# Reshaping an antibody's interface with an archaeal DUF167 protein

The target, a DUF167 domain-containing protein from Archaea: MILRYQVEVEFHKDYVRVEGDKIFVGLKSRPERGEANMELIKKLAKYFGVSSSQVKIVSGWKSRTKIVEIGSEEEKV

The starting binder, an antibody Fv: VH: EVQLVESGGGLVQPGGSLRLSCAASGFTFSRAWMNWVRQAPGKGLEWVGQILTKYVDYTTHYAESVKGRFTISRDDSKNSLYLQMNSLKTEDTAVYYCARDLLGPRNLIDYWGQGTTVTVSS VL: DIVMTQTPLSLSVTPGQPASISCKSSQSLRLIFGSNYLNWVLQKPGQSPQRLIYEASKRYSGVPDRFSGSGSGTDFTLKISRVEAEDVGVYYCMQSKFPVTFGQGTKLEIK

Structure prediction before any mutation:
């Protein structure tokens, strides 16, 4: 299954807070898009207990407000 | 296949204590948020509490009816979930289910164990 | 806490006929992207609960397509298009906006 989230990024912080389908994330990286997006994907993967390949930024790559999809494949195990 | 097996239920007097266990298999236990849900005789389902993963410091949450009396813990090396119940009351009499949360923050409780029965009676 | 109210509490259905169960929440369960914090669970006689529907309308894998969920906000419905003998049990709606709460249950019986 695939679940969609709106993600709000804050820099120079370290946290994840989920409110429904909205996520607030503090990233330690500087706001350089490549590094921050990689940290975001890894942090969400750990938080949700999924692999990084199951976390996809689908819009807002250059924005502090992003749309992210998170999938799970454990439904049948 | 996903399996959850509860144990440790029994008869206990009001004010007593009991510890329930849940053995998990068929999934990556350490990545799952885990729940306890209970069902009093002839009644509906009531969420008891949850425990999150190591990545969020094993944070726990409890229903108001059990807060301060019940403690949820887990041992990821043993694929085991626990419920310590103290200061038991007759209204705690129920079948207790161990339940898996598929994608944590959405609280999608998707797999349930067979349950273990707790009877609190004088 | 969000109160979940199911109607009816008991339902007796002739095999092959449809069934409909209503669930109402005391607060909106609607999410930003139009999905809802509403799930359906079945407890067959003598068994533990089992998953049916998530996000109001999505079937879990292995759930027959005769089960369908609908609704948004505060009003939700579970429908069974043609009731079979194995559908007997108690149906619970479950809201997953924290903390989790359940409806009272609807007992489905065969006439």
């Amino acid at each position: 299954m695939i679940l969609r989230y709106q993600v709000e990024v804050e820099f120079h912080k370290d946290y994840v807070r989920v409110e429904g389908d909205k996520i607030f994330v503090g990233l330690k990286s500087r706001p350089e898009r490549g590094e921050a997006n990689m940290e975001l994907i890894k942090k969400l993967a750990k938080y949700f207990g999924v692999s990084s390949s199951q976390v996809k930024i689908v819009s807002g790559w250059k924005s502090r407000t992003k749309i992210v999809e998170i999938g799970s494949e454990e439904e049948k195990v | 296949e996903v399996q959850l097996v509860e144990s440790g239920g029994g008869l206990v007097q009001p004010g007593g204590s009991l510890r329930l266990s849940c053995a998990a298999s068929g999934f990556t236990f350490s990545r799952a948020w885990m729940n306890w849900v209970r069902q009093a005789p002839g009644k509906g389902l009531e969420w008891v509490g949850q425990i999150l993963t190591k990545y969020v410091d094993y944070t726990t949450h409890y229903a108001e009816s059990v807060k301060g009396r019940f403690t949820i813990s887990r041992d990821d090396s043993k694929n085991s979930l626990y419920l310590q119940m103290n200061s038991l009351k007759t209204e705690d009499t129920a079948v207790y289910y161990c339940a898996r949360d598929l994608l944590g923050p959405r609280n999608l409780i998707d797999y349930w164990g067979q349950g273990t029965t707790v009877t609190v009676s004088s | 806490d969000i109160v979940m109210t199911q109607t009816p509490l008991s339902l007796s259905v002739t095999p092959g006929q449809p069934a409909s169960i209503s669930c109402k929440s005391s607060q909106s369960l609607r999410l930003i992207f139009g999905s809802n914090y509403l799930n359906w669970v079945l407890q067959k006689p003598g068994q533990s609960p089992q998953r049916l529907i998530y996000e109001a309308s999505k079937r879990y894998s292995g759930v027959p397509d005769r089960f369908s969920g609908s609704g948004s906000g505060t009003d939700f419905t579970l429908k069974i298009s043609r009731v079979e003998a194995e559908d007997v049990g108690v149906y619970y709606c479950m809201q997953s906006k924290f903390p989790v709460t359940f409806g009272q249950g609807t007992k489905l019986e065969i006439k």

The site combined target strands (Met1, Leu3 to Gln6, Val18), a helical patch (Lys46 to Phe48), a loop (Gly20, Asp21) and an acidic tail ending at Val77. Binder residues are marked heavy or light, and all others are the target's. Numbering runs sequentially along each chain.

Every structure and change in binding here was computed, not measured. Each mutant was built on the template, meaning the best design up to that point.

## The target's helix and tail

Together, heavy p.Tyr55Asp and light p.Glu55Tyr sharply decreased the binder's predicted affinity. Heavy Tyr55 had rested against Lys46, while light Glu55 had only grazed Leu3. An aspartate might have paired with the lysine, at the cost of a broad aromatic surface, but the mutant could not be placed reliably and the cause stayed open.

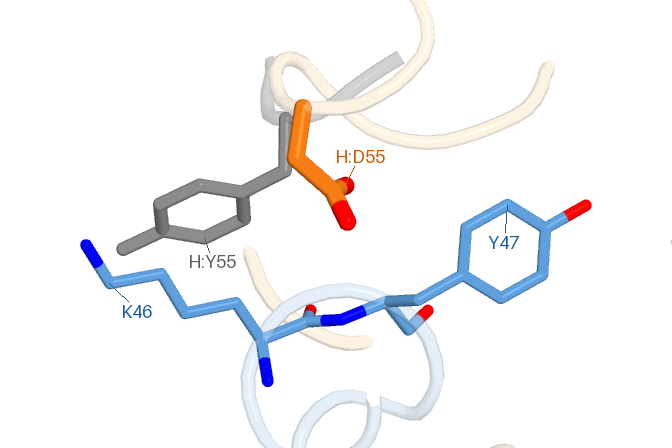
Heavy p.Tyr55Asp, laid onto the template's pose near target Lys46 and Tyr47, with the old side chain gray, the new one orange and target residues blue. The close-ups each come from a single predicted structure, whose polar contacts are dashed; the text goes by what most predictions agree on, which may be fewer bonds.

For heavy p.Pro105Met with light p.Ile32Leu, binding was expected to be weaker than the template's. Heavy Pro105 had nestled against Val18, Tyr47 and Phe48, and the backbone of light Ile32 had hydrogen-bonded to Asp21. The mutant's arrangement was uncertain. Both replacements allow more backbone freedom, which may have loosened the loops.

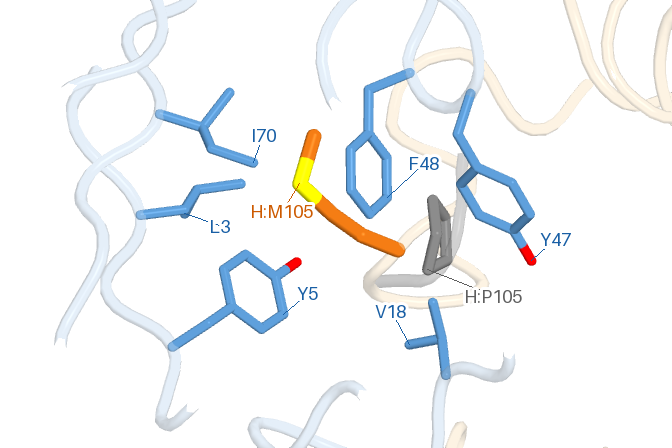
Heavy p.Pro105Met among target Val18, Tyr47 and Phe48.

In simulations, heavy p.Tyr111Phe with light p.Arg30Leu was predicted to bind more favorably than the template, and replaced it. Heavy Tyr111 had only brushed Val77, whereas phenylalanine, lacking the hydroxyl, settled against that nonpolar side chain. Heavy Arg100 also gained a salt bridge to Glu75. Light position 30 made no lasting contact in either form, though it could have contributed indirectly.

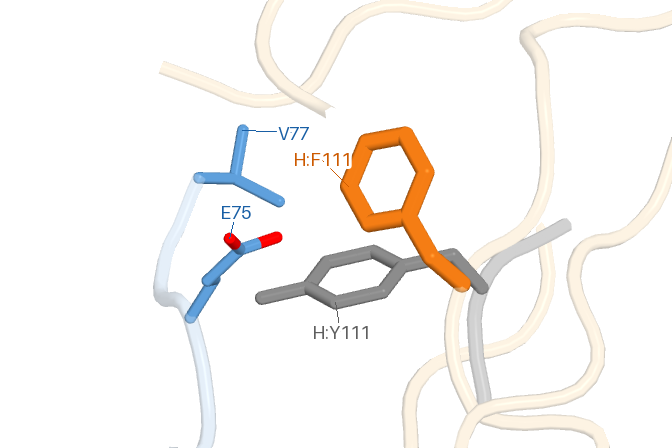
Heavy p.Tyr111Phe beside target Glu75 and Val77.

## CDR-L1 and the target's first strand

Light p.Leu31Tyr plus light p.Phe33Trp lowered the predicted affinity. Light Tyr31 still covered Gly20 and Asp21. Light Trp33 gained a hydrogen bond to the Arg4 backbone but gave up phenylalanine's packing against Tyr5 and Gln6, and heavy Arg106 lost its own bond to that backbone. The larger ring may have competed with the arginine.

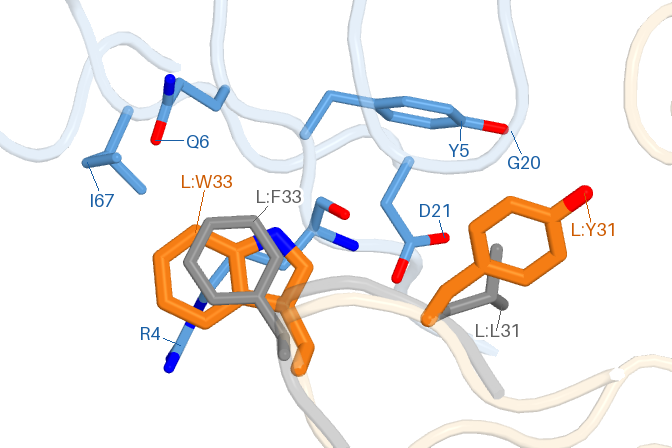
Light p.Leu31Tyr and p.Phe33Trp with target Arg4, Tyr5, Gln6, Gly20 and Asp21.

With heavy p.Leu103Ile and light p.Tyr37Met, expected binding was stronger, and both were carried forward. Heavy Ile103 lay against Met1 and Leu3, where leucine had met Leu3 and Ser72. Light Met37 lost tyrosine's hydrogen bond to the Gly20 backbone. A better hydrophobic fit for isoleucine perhaps outweighed this and some packing lost elsewhere, but neither substitution was tested alone.

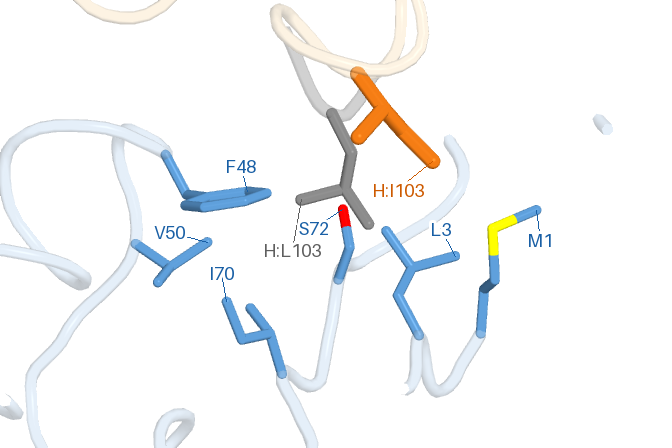
Heavy p.Leu103Ile among target Met1, Leu3, Phe48 and Ser72.

In the modelled complex, light p.Tyr54Phe with light p.Tyr60Trp bound about as favorably as the template, which was retained. Both positions let go of Val77, but light Phe54 kept Met1, and light Trp60 reached Met1 and Glu74. The rings seemed to trade one patch of surface for another.

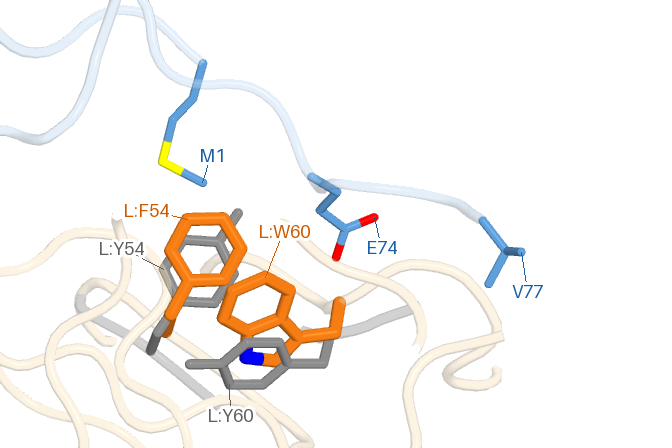
Light p.Tyr54Phe and p.Tyr60Trp near target Met1, Glu74 and Val77.

Combining heavy p.Arg100Ser and light p.Tyr54His reduced the computed affinity. Light Tyr54 had leaned on Met1 and Val77, while the smaller, more polar histidine scarcely reached Met1. Heavy Arg100 had no stable contact in this template, nor did serine, although losing a positive charge near the acidic tail may also have mattered.

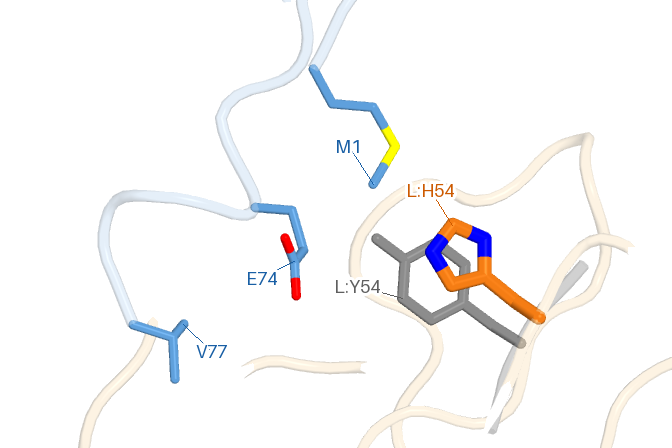
Light p.Tyr54His near target Met1, Glu74 and Val77.

## The target's loops at Asp21 and Gly49

For heavy p.Arg106Pro with light p.Phe33Tyr, the prediction was far weaker binding. Heavy Arg106 had touched Leu3 and hydrogen-bonded to Tyr5, and light Phe33 had sat among Arg4, Tyr5, Gln6, Asp21 and Ile67. No dependable structure emerged. Proline cannot supply arginine's hydrogen bond, and the added hydroxyl may have crowded the ring's niche.

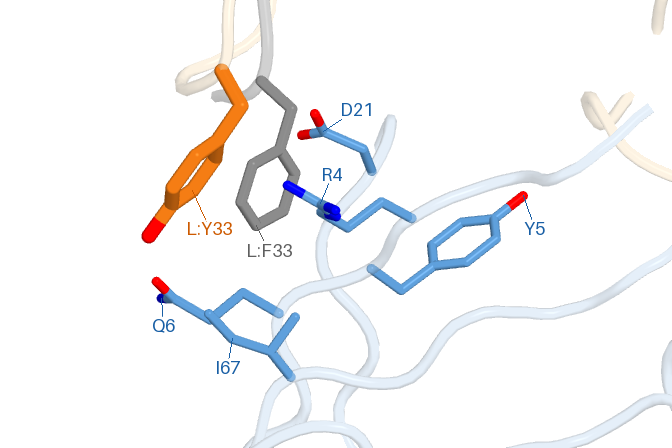
Light p.Phe33Tyr, laid onto the template's pose, with target Arg4, Tyr5, Gln6, Asp21 and Ile67.

Simulated alone, light p.Leu31Gln was predicted to bind less favorably than the template. Glutamine kept leucine's contacts with Gly20 and Asp21 and even added a hydrogen bond to the Asp21 backbone. That bond plausibly failed to repay the cost of stripping water from a polar amide.

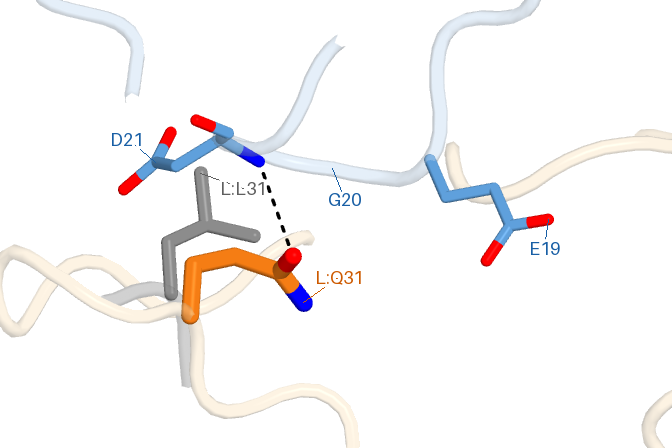
Light p.Leu31Gln beside target Glu19, Gly20 and Asp21.

Light p.Leu31Asn together with light p.Phe33Gln greatly decreased the predicted affinity. The original pair had laid nonpolar surface over the Asp21 loop and neighboring strands. Two smaller amides probably could not replace that packing, though the mutant's position was too uncertain to tell.

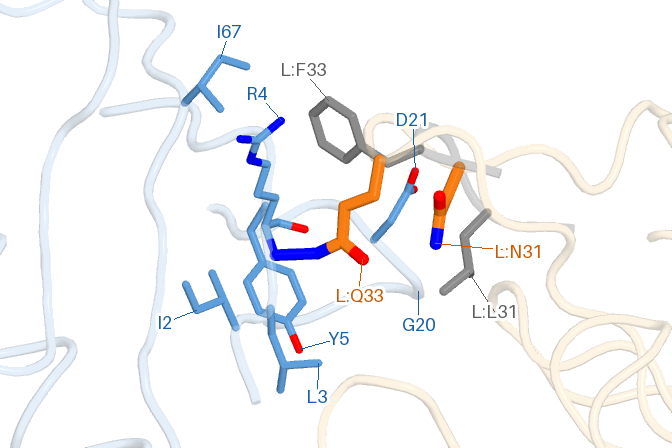
Light p.Leu31Asn and p.Phe33Gln with target Arg4, Tyr5, Gly20, Asp21 and Ile67.

For heavy p.Arg31Thr, expected binding was on par with the template's, and the substitution was not kept. Arginine had rested on Gly49, which threonine hardly reached, suggesting that this contact contributed little.

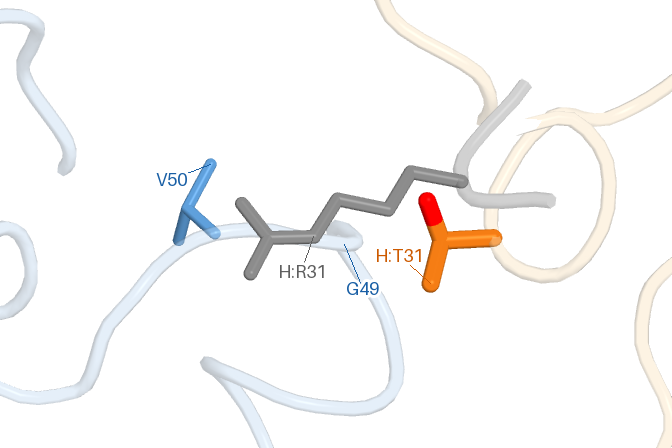
Heavy p.Arg31Thr beside target Gly49 and Val50.

In simulations, heavy p.Phe27Arg with light p.Leu31Arg was predicted to bind far less favorably. Light Leu31 had covered Gly20 and Asp21, heavy Phe27 had made no regular contact, and the mutant found no convincing placement. Arginine near Asp21 might look attractive, but it may have spoiled nonpolar packing, or losing the phenylalanine may have unsettled CDR-H1.

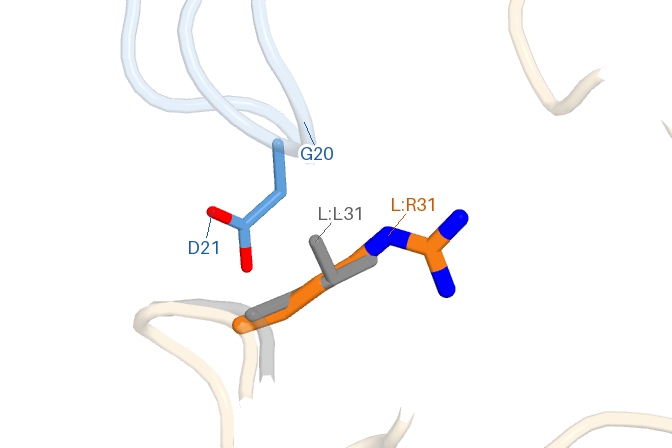
Light p.Leu31Arg beside target Gly20 and Asp21.

## The tip of CDR-H3

Heavy p.Arg31Leu plus heavy p.Pro105Ile cut the computed affinity steeply. Heavy Leu31 preserved the Gly49 contact. Heavy Ile105, however, left proline's pocket of Val18, Tyr47 and Phe48 for Met1 and Leu3, and heavy Ile103 lost Met1. The branched side chain may have fitted the pocket poorly and shifted the binder.

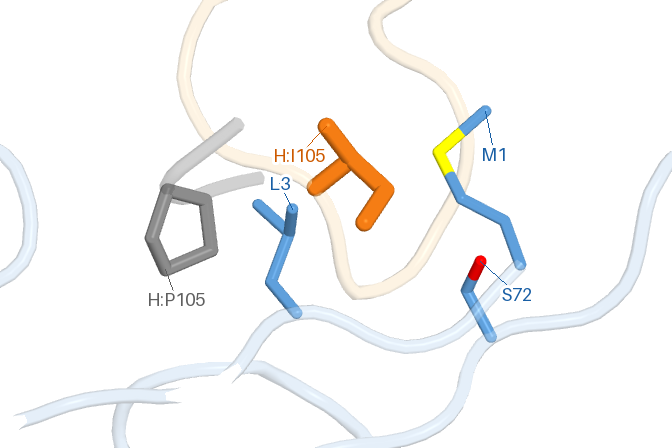
Heavy p.Pro105Ile near target Met1, Leu3 and Ser72, with the template laid onto the mutant's pose.

For heavy p.Pro105Phe with heavy p.Arg106Leu, binding was expected to be weaker. Heavy Phe105 kept Phe48 but exchanged Val18 and Tyr47 for Leu3 and Tyr5. Heavy Leu106 still touched Leu3 but could not hydrogen-bond to Tyr5. Extra hydrophobic bulk apparently did not make up for those losses.

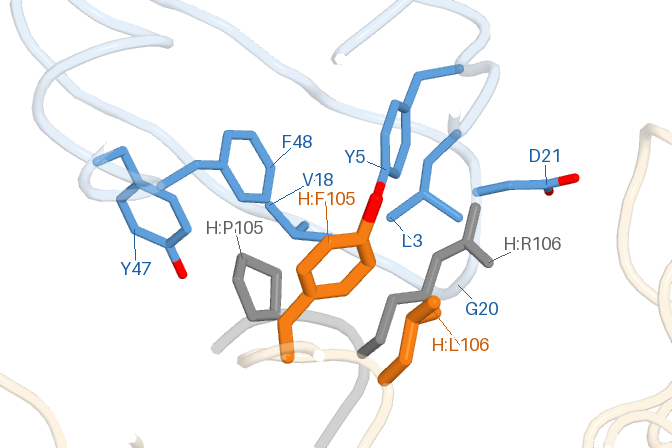
Heavy p.Pro105Phe and p.Arg106Leu among target Leu3, Tyr5, Val18, Tyr47 and Phe48.

When modelled with the target, heavy p.Arg100Gly with heavy p.Pro105Tyr had much less favorable predicted binding. Heavy Arg100 had held no persistent contact, while heavy Pro105 had occupied its pocket. The new contacts could not be trusted, but adding a glycine while removing a proline could have left CDR-H3 too flexible.

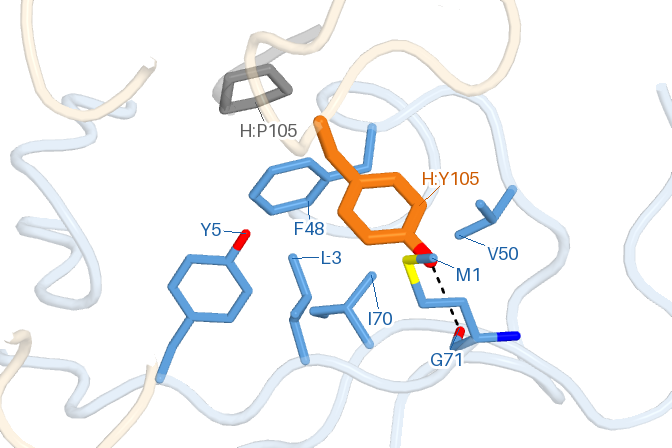
Heavy p.Pro105Tyr with target Met1, Leu3, Tyr5 and Phe48.

## The rim of the interface

Light p.Met37Leu left the predicted affinity essentially unchanged, so methionine stayed. It had only skimmed Gly20, and leucine made no lasting contact, so there was probably little to lose.

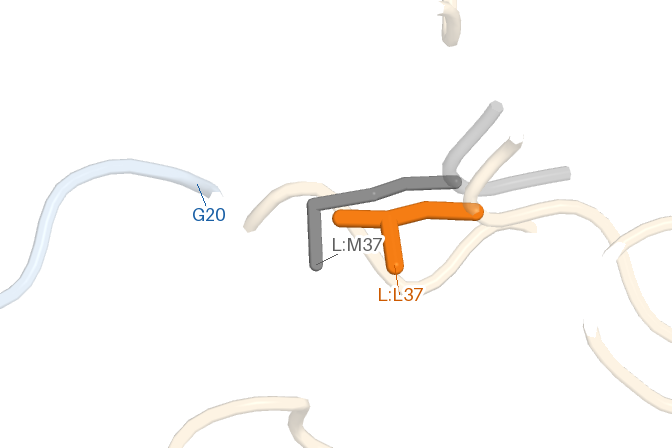
Light p.Met37Leu near target Gly20.

For heavy p.Lys54Glu, expected binding was stronger, and this mutant became the template. Neither side chain steadily touched the target, so direct contacts did not explain the gain. Elsewhere, heavy Tyr55 picked up Tyr47, heavy Ile103 reached Ser72 and heavy Phe111 regained Val77. The charge reversal may have suited Lys43 and Lys46 from a distance, or subtly repositioned CDR-H2.

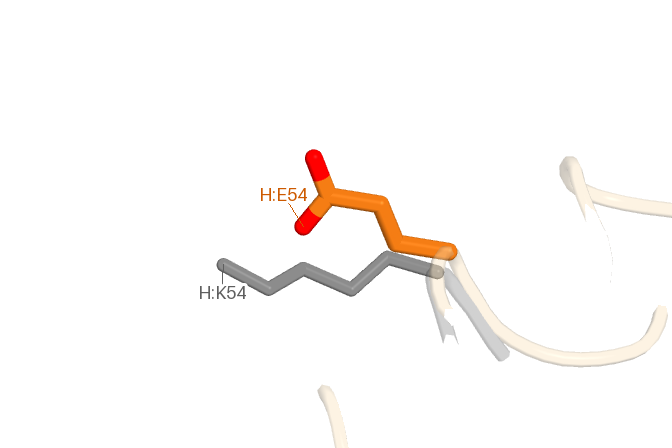
Heavy p.Lys54Glu, with no target residue close enough to be drawn.

In simulations, heavy p.Asn107Ile with heavy p.Phe111Tyr was predicted to bind less favorably than the template. Heavy Ile107 made only glancing contact with Met1, where asparagine had made no steady contact. The restored heavy Tyr111 lost Val77 and merely brushed Glu75. This fitted a preference for phenylalanine there, although that position never changed alone.

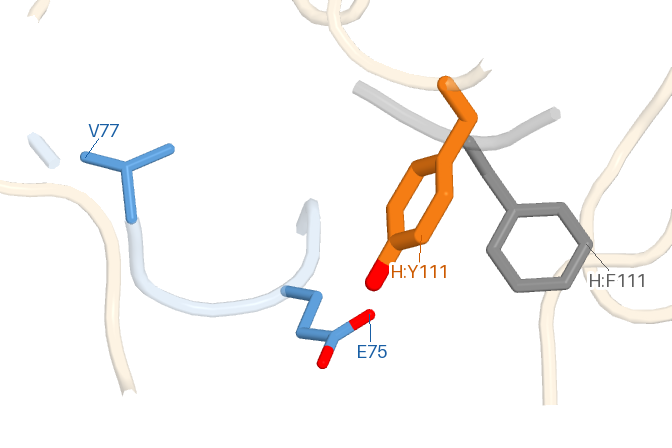
Heavy p.Phe111Tyr beside target Glu75 and Val77.

## The whole interface

The best design carried heavy p.Lys54Glu, p.Leu103Ile and p.Tyr111Phe, with light p.Arg30Leu and p.Tyr37Met. It was predicted to bind far better than the starting antibody, through a confidently modelled interface.

Its sequence: VH: EVQLVESGGGLVQPGGSLRLSCAASGFTFSRAWMNWVRQAPGKGLEWVGQILTEYVDYTTHYAESVKGRFTISRDDSKNSLYLQMNSLKTEDTAVYYCARDLIGPRNLIDFWGQGTTVTVSS VL: DIVMTQTPLSLSVTPGQPASISCKSSQSLLLIFGSNMLNWVLQKPGQSPQRLIYEASKRYSGVPDRFSGSGSGTDFTLKISRVEAEDVGVYYCMQSKFPVTFGQGTKLEIK

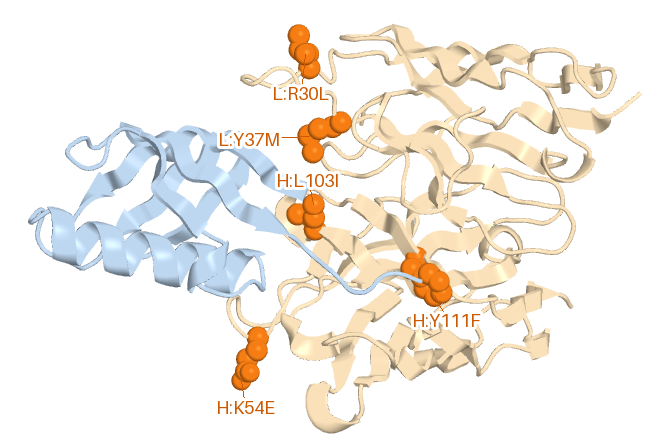
The final complex, with the target pale blue, the binder pale orange and side chains that differ from the start as orange spheres.

The predictions favored a compact, largely nonpolar CDR-H3 tip: heavy Pro105 against Val18, Tyr47 and Phe48, heavy Ile103 over Met1 and Leu3, and heavy Arg106 supplying a hydrogen bond to Tyr5. Across the Asp21 loop and adjacent strands they favored light Leu31 and light Phe33. At the rim, they leaned toward phenylalanine at heavy 111, tyrosine or phenylalanine at light 54, and glutamate at heavy 54, the only gain traced to a single substitution. Heavy 31 and light 37 tolerated some change.

The predictions argued against polar replacements for light Leu31, bulkier residues at heavy 105, and disturbing light Phe33 or heavy Arg106. Every mutant altering those positions had weaker predicted binding, though only light p.Leu31Gln showed this in isolation. For this target, preserving close nonpolar packing appeared to matter more than adding a hydrogen bond.